Engineer: The site offers exposed strands, helical side chains and a greasy chain end, with lysines mixed in. How can a small binder cover the nonpolar parts while satisfying the polar groups among them?

The target is large ribosomal subunit protein uL23 from the PVC group, possibly a single domain of it: MKNSADIIKKVLLSEKGMILSEEQNKYMFSVAMDANKVEIKRAVEELFNVRVMAVNTMRRKGKKKRLRTARYGMTAASKRAVVTLHADDSINLI

The starting design is a 63-residue minibinder: DEEREIVAFFLEFARRNGGRVPVGRLIREYKLTEKGRSEESMSYASEVLIRNFDEMRAILRAQ

Modelled complex:
Amino acid sequence: MKNSADIIKKVLLSEKGMILSEEQNKYMFSVAMDANKVEIKRAVEELFNVRVMAVNTMRRKGKKKRLRTARYGMTAASKRAVVTLHADDSINLI
Amino acid sequence: DEEREIVAFFLEFARRNGGRVPVGRLIREYKLTEKGRSEESMSYASEVLIRNFDEMRAILRAQ
């Protein structure tokens, strides 16, 4: 059984995204490639003790990355999820 | 070690804030430090925040 932290990898916040998340109650996460919407919803609800209203997932292609040997490589593909919370909920440490 | 330093930063900020601490606020405050100048450091800090979220909440609630 996957742990919630194994499903939700990191929070993706730009400065503008932080402001919009507070106003629109949407949060973007980098998630496990094999996670589905049901797993992501459960993981966010358990990890942050919030009510999730919607989950939208998207796959992100890797980008070119210069290797230490000056040769090109591709970063790994990643999966992202935009999670919409109940209007009365937000993600706070305390 | 770097992970523990980042956790200590988040805990210290949360203790000083005196109220709710949104996760976006933690990331923004870390970005303002000298270590937050690179995208790689910010990406790592975001991972550390998630990996240690439950532990940090438990620590803060115990005070």

Analyst: Each variant mutates the working design, the best binder so far, and is compared with it. All structures and binding changes here are computed predictions, not measurements.

Engineer: What does Ile50Leu do? Ile50, in binder helix 3, lies against target Ile8, Lys9, Lys10, Val11 and Phe48.

Analyst: The modelled interaction gets weaker, so Ile50 stays. Leucine loses Ile8 and Lys9, and some packing elsewhere goes too. Isoleucine's branch near the backbone probably suits this patch better.

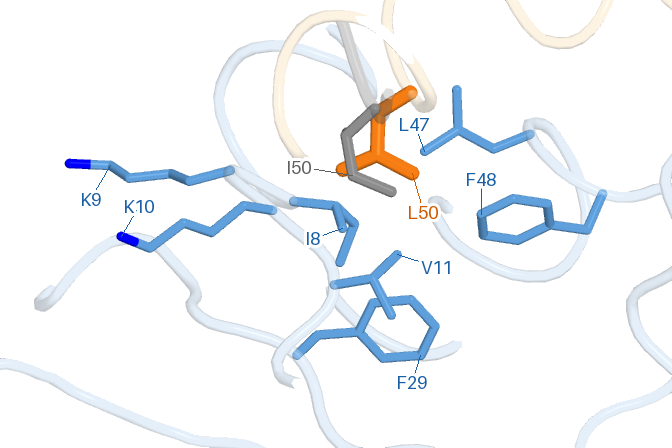
Binder Ile50Leu near Ile8, Lys9, Lys10, Val11 and Phe48, with the old side chain gray, the new one orange and target residues blue. Only one of the repeated predictions is pictured each time, with dashes for its possible hydrogen bonds; some don't hold up in repeat predictions, and the text doesn't count them.

Engineer: And Ile27Met? Ile27, in binder helix 2, only grazes target Val11.

Analyst: It is predicted to be neutral and is not kept. Methionine reaches target Leu13, apparently to little effect.

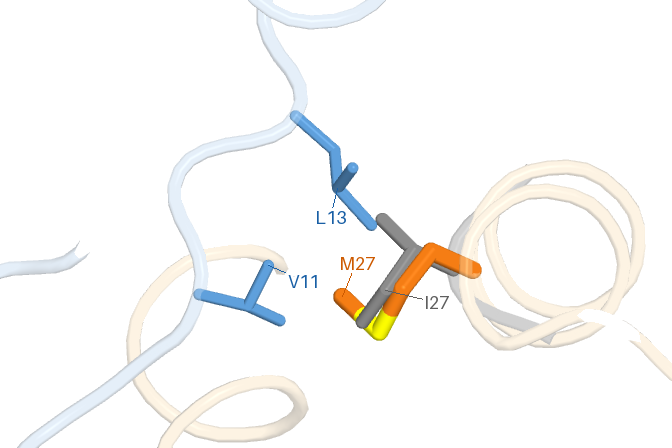
Binder Ile27Met near target Val11 and Leu13.

Engineer: What about Ile27Val with Arg57Val? Binder Arg57, in helix 3, hydrogen-bonds to the backbone of target Phe48, Asn92 and Leu93, and rests against Phe48 and Leu93.

Analyst: The pair underperforms in silico and is dropped. Val27 meets target Leu13, but Val57 hardly reaches Leu93. The lost hydrogen bonds are a plausible cause, though the mutations are not separated.

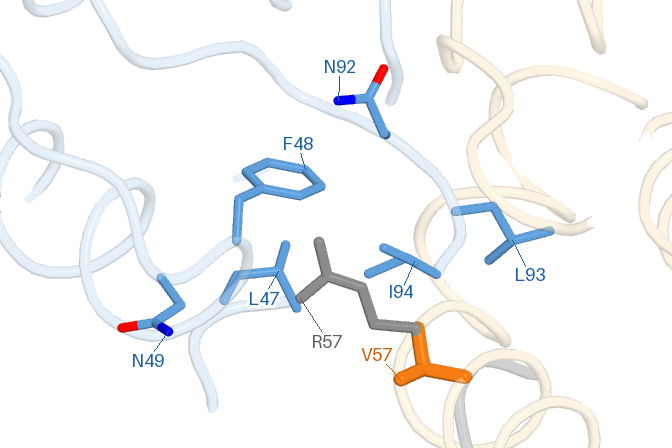
Binder Arg57Val near target Phe48, Asn92 and Leu93.

Engineer: Does Arg25Lys matter? Arg25, in binder helix 2, has no lasting target contact.

Analyst: The swap is predicted to be harmless, but is not adopted. Lysine keeps the charge and likewise stays clear of the target.

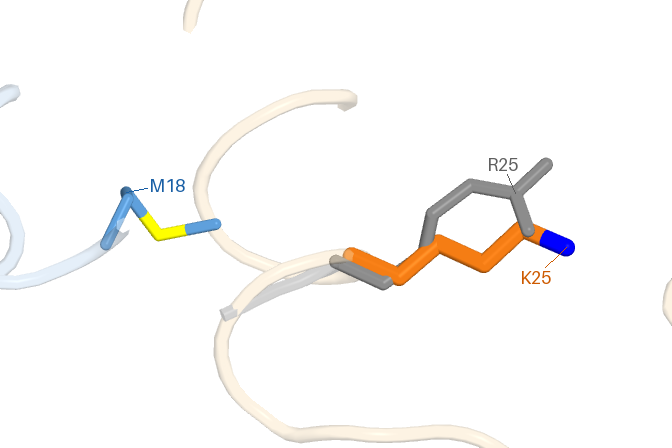
Binder Arg25Lys near target Met18.

Engineer: How does Arg57Leu fare alone, in place of that backbone-bonding arginine?

Analyst: It is predicted to be deleterious, so Arg57 remains. Leucine touches target Leu93 and Ile94, but cannot donate side-chain hydrogen bonds. Nonpolar contact seems a poor substitute for a guanidinium group that bridges the target's helix end and tail.

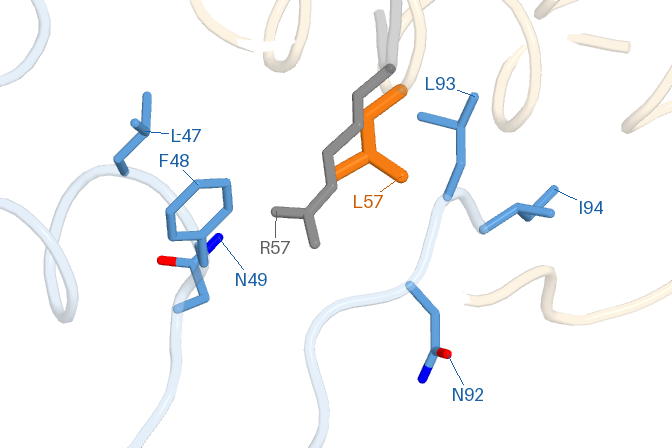
Binder Arg57Leu near target Phe48, Asn92, Leu93 and Ile94.

Engineer: And Ala58Glu, next door, where the binder's alanine holds no target contact?

Analyst: The modelled interaction is essentially unchanged, and alanine stays. Glutamate finds no partner either, and presumably faces solvent.

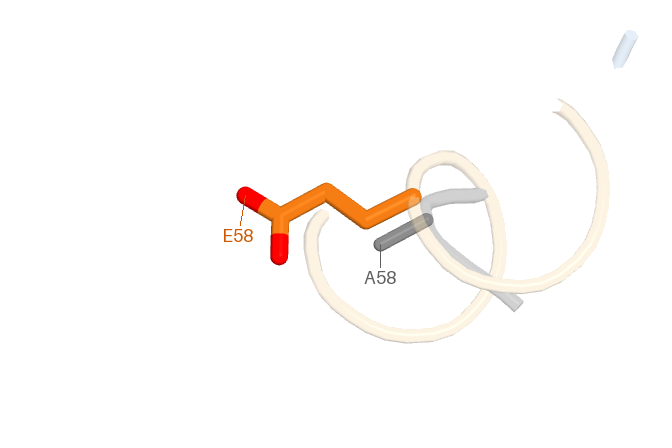
Binder Ala58Glu, with no target residue close enough to draw.

Engineer: What of Phe53Ile? Phe53, in binder helix 3, sits against target Leu47, Phe48 and Leu93.

Analyst: It is predicted to be neutral, leaving the working design as it is. Isoleucine retains Phe48 and Leu93, while binder Arg57 shifts a backbone hydrogen bond from target Phe48 to Leu47. Hydrophobic bulk may matter more here than an aromatic ring.

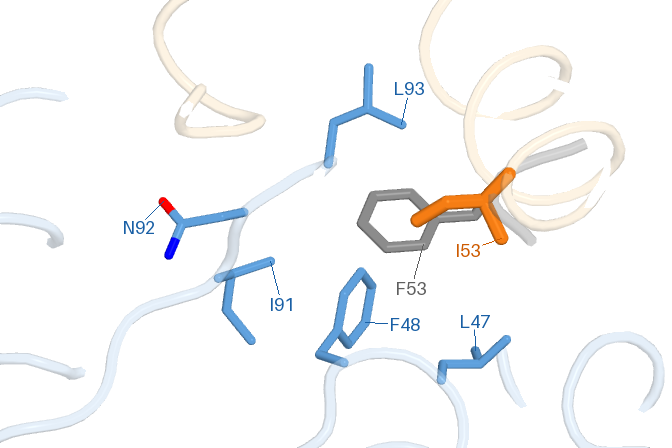
Binder Phe53Ile near target Leu47, Phe48 and Leu93.

Engineer: What happens with Lys31Gly and Glu47Trp together? Binder Lys31, in helix 2, makes no steady target contact, while Glu47, in helix 3, leans on target Lys10.

Analyst: This variant outperforms in silico, and both mutations enter the working design. Gly31 makes no contact, and Trp47 only brushes target Lys9 and Lys10. A little packing is even lost elsewhere, so the contacts do not explain the gain, and neither mutation can take the credit.

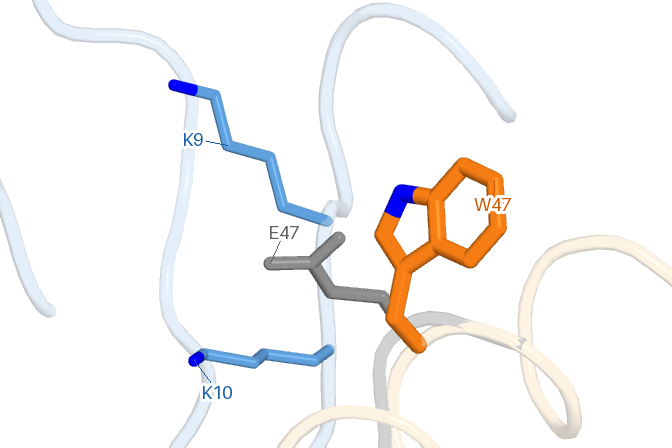
Binder Glu47Trp near target Lys9 and Lys10.

Engineer: And Pro22Tyr? Pro22, in the binder loop before helix 2, skims target Ile91 and Asn92.

Analyst: The modelled interaction gets much weaker, so proline stays. Tyrosine hydrogen-bonds to target Ser21 and contacts Tyr27, but binder Arg57 loses its bonds to target Asn92 and Leu93. Proline's rigidity may hold the loop so that its neighbours, binder Val21 and Val23, pair backbone to backbone with target Leu93 and Ile91.

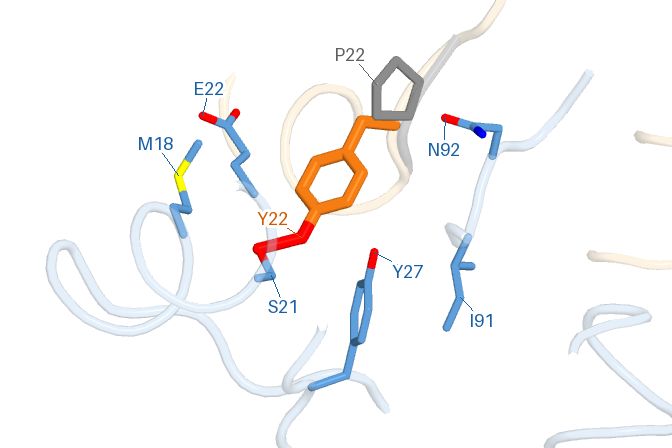
Binder Pro22Tyr near target Ser21, Tyr27, Ile91 and Asn92.

Engineer: What does Ala14Ser do? Ala14, in binder helix 1, lightly touches target Leu93 and Ile94.

Analyst: It is predicted to be harmful and is discarded. Serine grazes only Leu93. A hydroxyl may be unwelcome beside that greasy tail, or may destabilize the binder's helix.

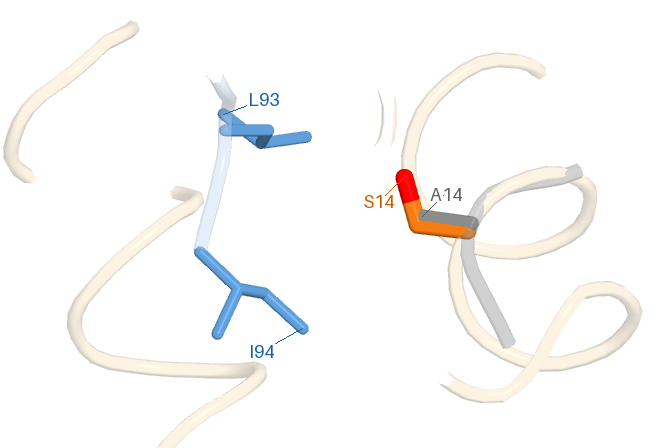
Binder Ala14Ser near target Leu93 and Ile94.

Engineer: Suppose Pro22Thr comes with Arg57His, replacing both the loop proline and the arginine bonded to the target's backbone?

Analyst: That variant underperforms badly in silico and is rejected. Thr22 makes only glancing contacts. His57 touches target Leu93 without the hydrogen bonds, and binder Leu60 loses target Ile94. A looser loop and the shorter reach of histidine could each contribute.

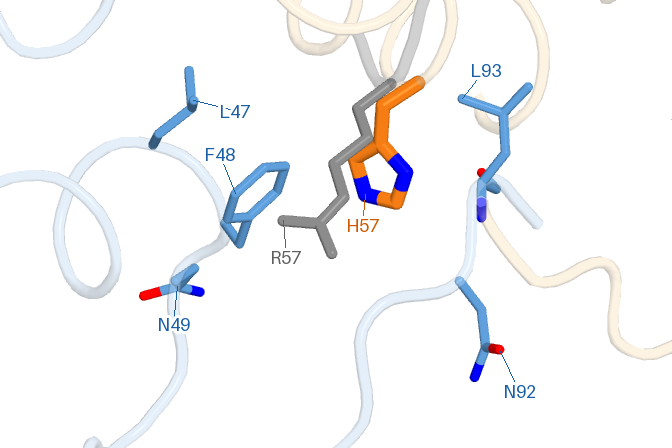
Binder Arg57His near target Phe48, Asn92 and Leu93.

Engineer: And Pro22Val with Met42Asp? The proline skims the target's tail, while Met42, in binder helix 3, has no regular target contact.

Analyst: Together they are predicted to be strongly deleterious, and neither is kept. No reliable binding pose emerges. This fits a structural role for proline, but the aspartate could also disturb the fold.

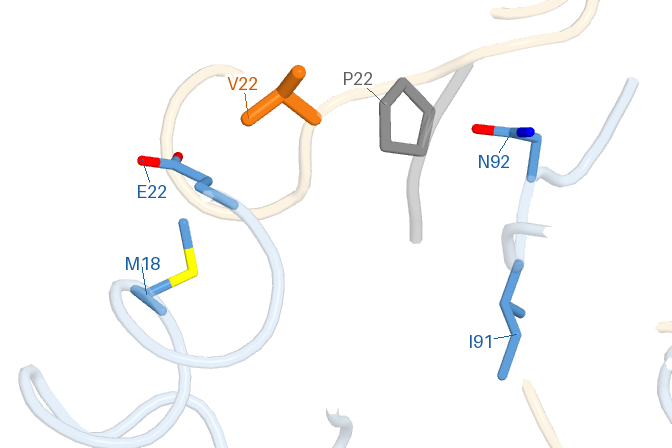
Binder Pro22Val, laid onto the earlier design's pose, near target Ile91 and Asn92.

Engineer: How about Ser46Val? Ser46, in binder helix 3, hydrogen-bonds to the backbone of target Val11.

Analyst: The modelled interaction becomes far weaker, so serine remains. The complex has no trustworthy arrangement. Valine lacks the hydroxyl and adds bulk, so it probably crowds the strand while leaving a backbone group unsatisfied.

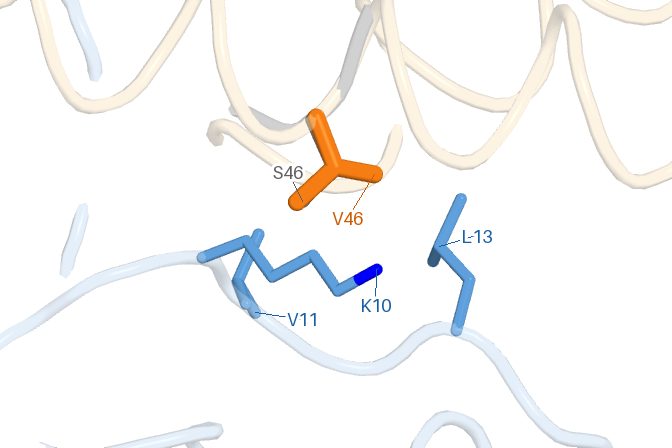
Binder Ser46Val, laid onto the earlier design's pose, near target Lys10, Val11 and Leu13.

Engineer: What about Phe10Thr with Leu60His? Binder Phe10, in helix 1, just reaches target Leu93, and Leu60, in helix 3, covers Leu93 and Ile94.

Analyst: The combination is predicted to be very harmful and is set aside. Its placement on the target is uncertain. Both mutations make nonpolar positions more polar, which could spoil the binder's core or its cradle for the target's tail.

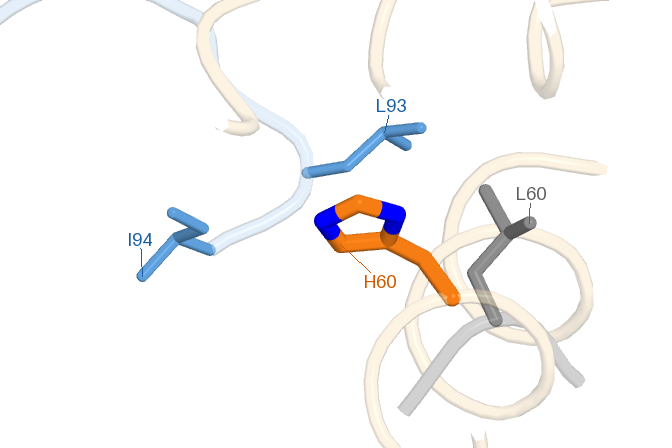
Binder Leu60His near target Leu93 and Ile94.

Engineer: And Gly24Leu? Gly24, in binder helix 2, makes faint contact with target Leu13 and Met18.

Analyst: The modelled interaction gets stronger, and Leu24 joins the working design. It settles against target Leu13 and Tyr27, while binder Val23 gains contact with target Asn92. Leucine probably covers a hydrophobic patch that glycine leaves open, and it may also steady the helix.

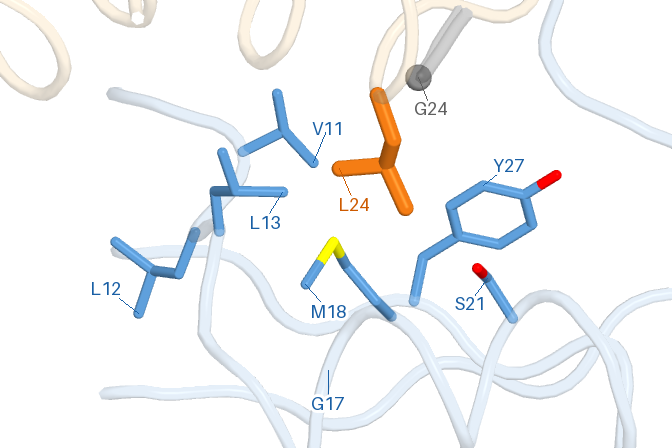
Binder Gly24Leu near target Leu13, Met18 and Tyr27.

Engineer: What does Val23Ala do? Binder Val23, early in helix 2, shares a backbone hydrogen bond with target Ile91 and nestles against Ile91 and Asn92.

Analyst: It underperforms in silico, so valine is retained. Alanine keeps the bond and the Ile91 contact but loses Asn92. The side chain's bulk seems to count alongside the backbone pairing.

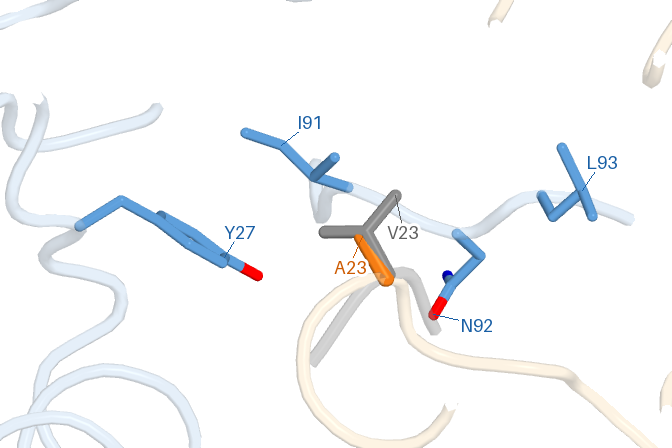
Binder Val23Ala near target Ile91 and Asn92.

Engineer: And Glu2His with Leu60Trp? Binder Glu2, in helix 1, stays off the target, whereas Leu60 lies over target Leu93 and Ile94.

Analyst: The pair is predicted to be deleterious and is not carried forward. His2 makes no contact, Trp60 keeps only Ile94, and binder Arg57 loses its bond to target Asn92. The large ring may fit the tail poorly, though its effect is not isolated.

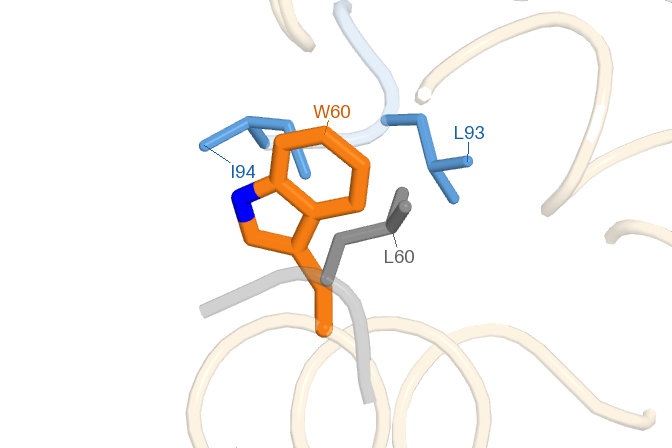
Binder Leu60Trp near target Leu93 and Ile94.

Engineer: What about Asp1Ser, at the binder's N-terminus, where aspartate has no stable target contact?

Analyst: It is predicted to be beneficial and becomes part of the working design. Serine does not engage the target either, so the contacts offer no explanation.

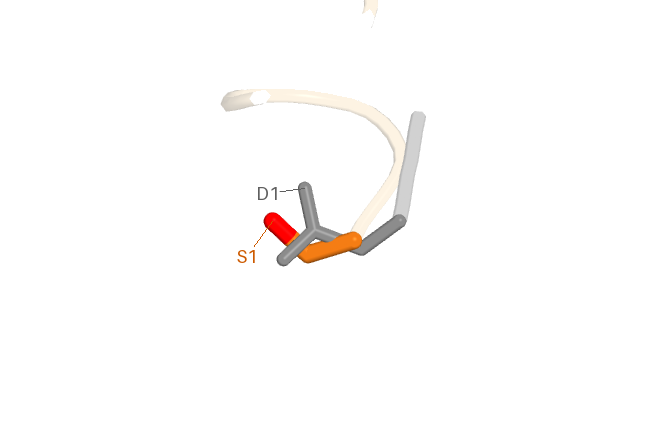
Binder Asp1Ser, with no target residue close enough to draw.

Engineer: And Ser41Ala with Asp54Leu, both in binder helix 3? Ser41 makes no persistent target contact, and Asp54 grazes target Leu47.

Analyst: The modelled interaction stays about the same, and neither is adopted. Ala41 remains out of contact. Leu54 rests on target Leu47, but binder Val23 and Arg57 lose some packing, which may offset that gain.

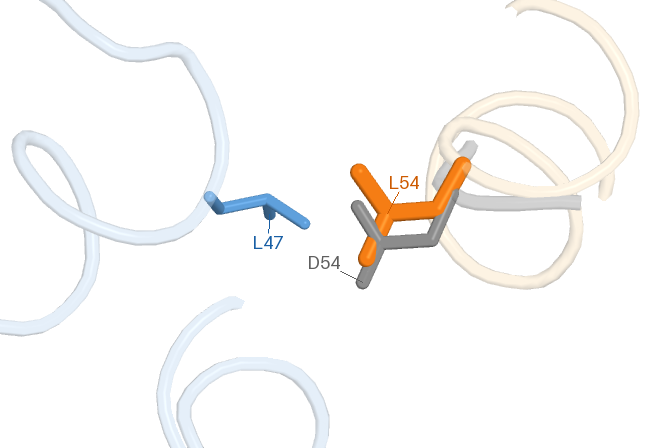
Binder Asp54Leu near target Leu47.

Engineer: Which design comes out best overall?

Analyst: The one carrying Asp1Ser, Gly24Leu, Lys31Gly and Glu47Trp. It far outperforms the start in silico, with a confidently predicted interface.

Its sequence is: SEEREIVAFFLEFARRNGGRVPVLRLIREYGLTEKGRSEESMSYASWVLIRNFDEMRAILRAQ

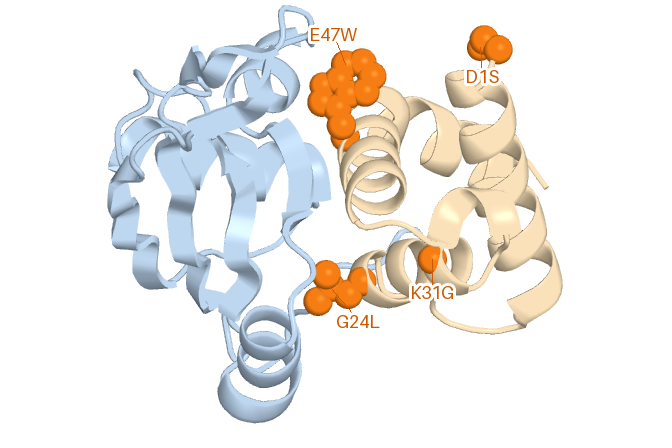
The final complex, with the target pale blue, the binder pale orange and side chains that differ from the start as orange spheres.

Engineer: So what does this target want from a binder?

Analyst: At the target's tail, Ile91 to Ile94, the predictions favor backbone pairing through binder Val21 and Val23, with a rigid Pro22 between them. Nonpolar binder residues Ala14, Leu26, Met56 and Leu60 surround the tail, and Arg57 ties its backbone to that of target Phe48. Binder position 53 suits a bulky hydrophobe, either phenylalanine or isoleucine.

Along the target's Lys9 to Val11 strand, they favor the small hydroxyl of binder Ser46 and the branching of Ile50, while Ser43 and Trp47 meet target Lys10. Binder Leu24 covers target Val11, Leu13 and Tyr27.

The predictions argue against replacing the binder's Pro22, Ser46 or Arg57, shrinking Val23, or placing polar groups beside the tail's nonpolar side chains. Extra contact elsewhere is not expected to make up for lost hydrogen bonds to the target's backbone.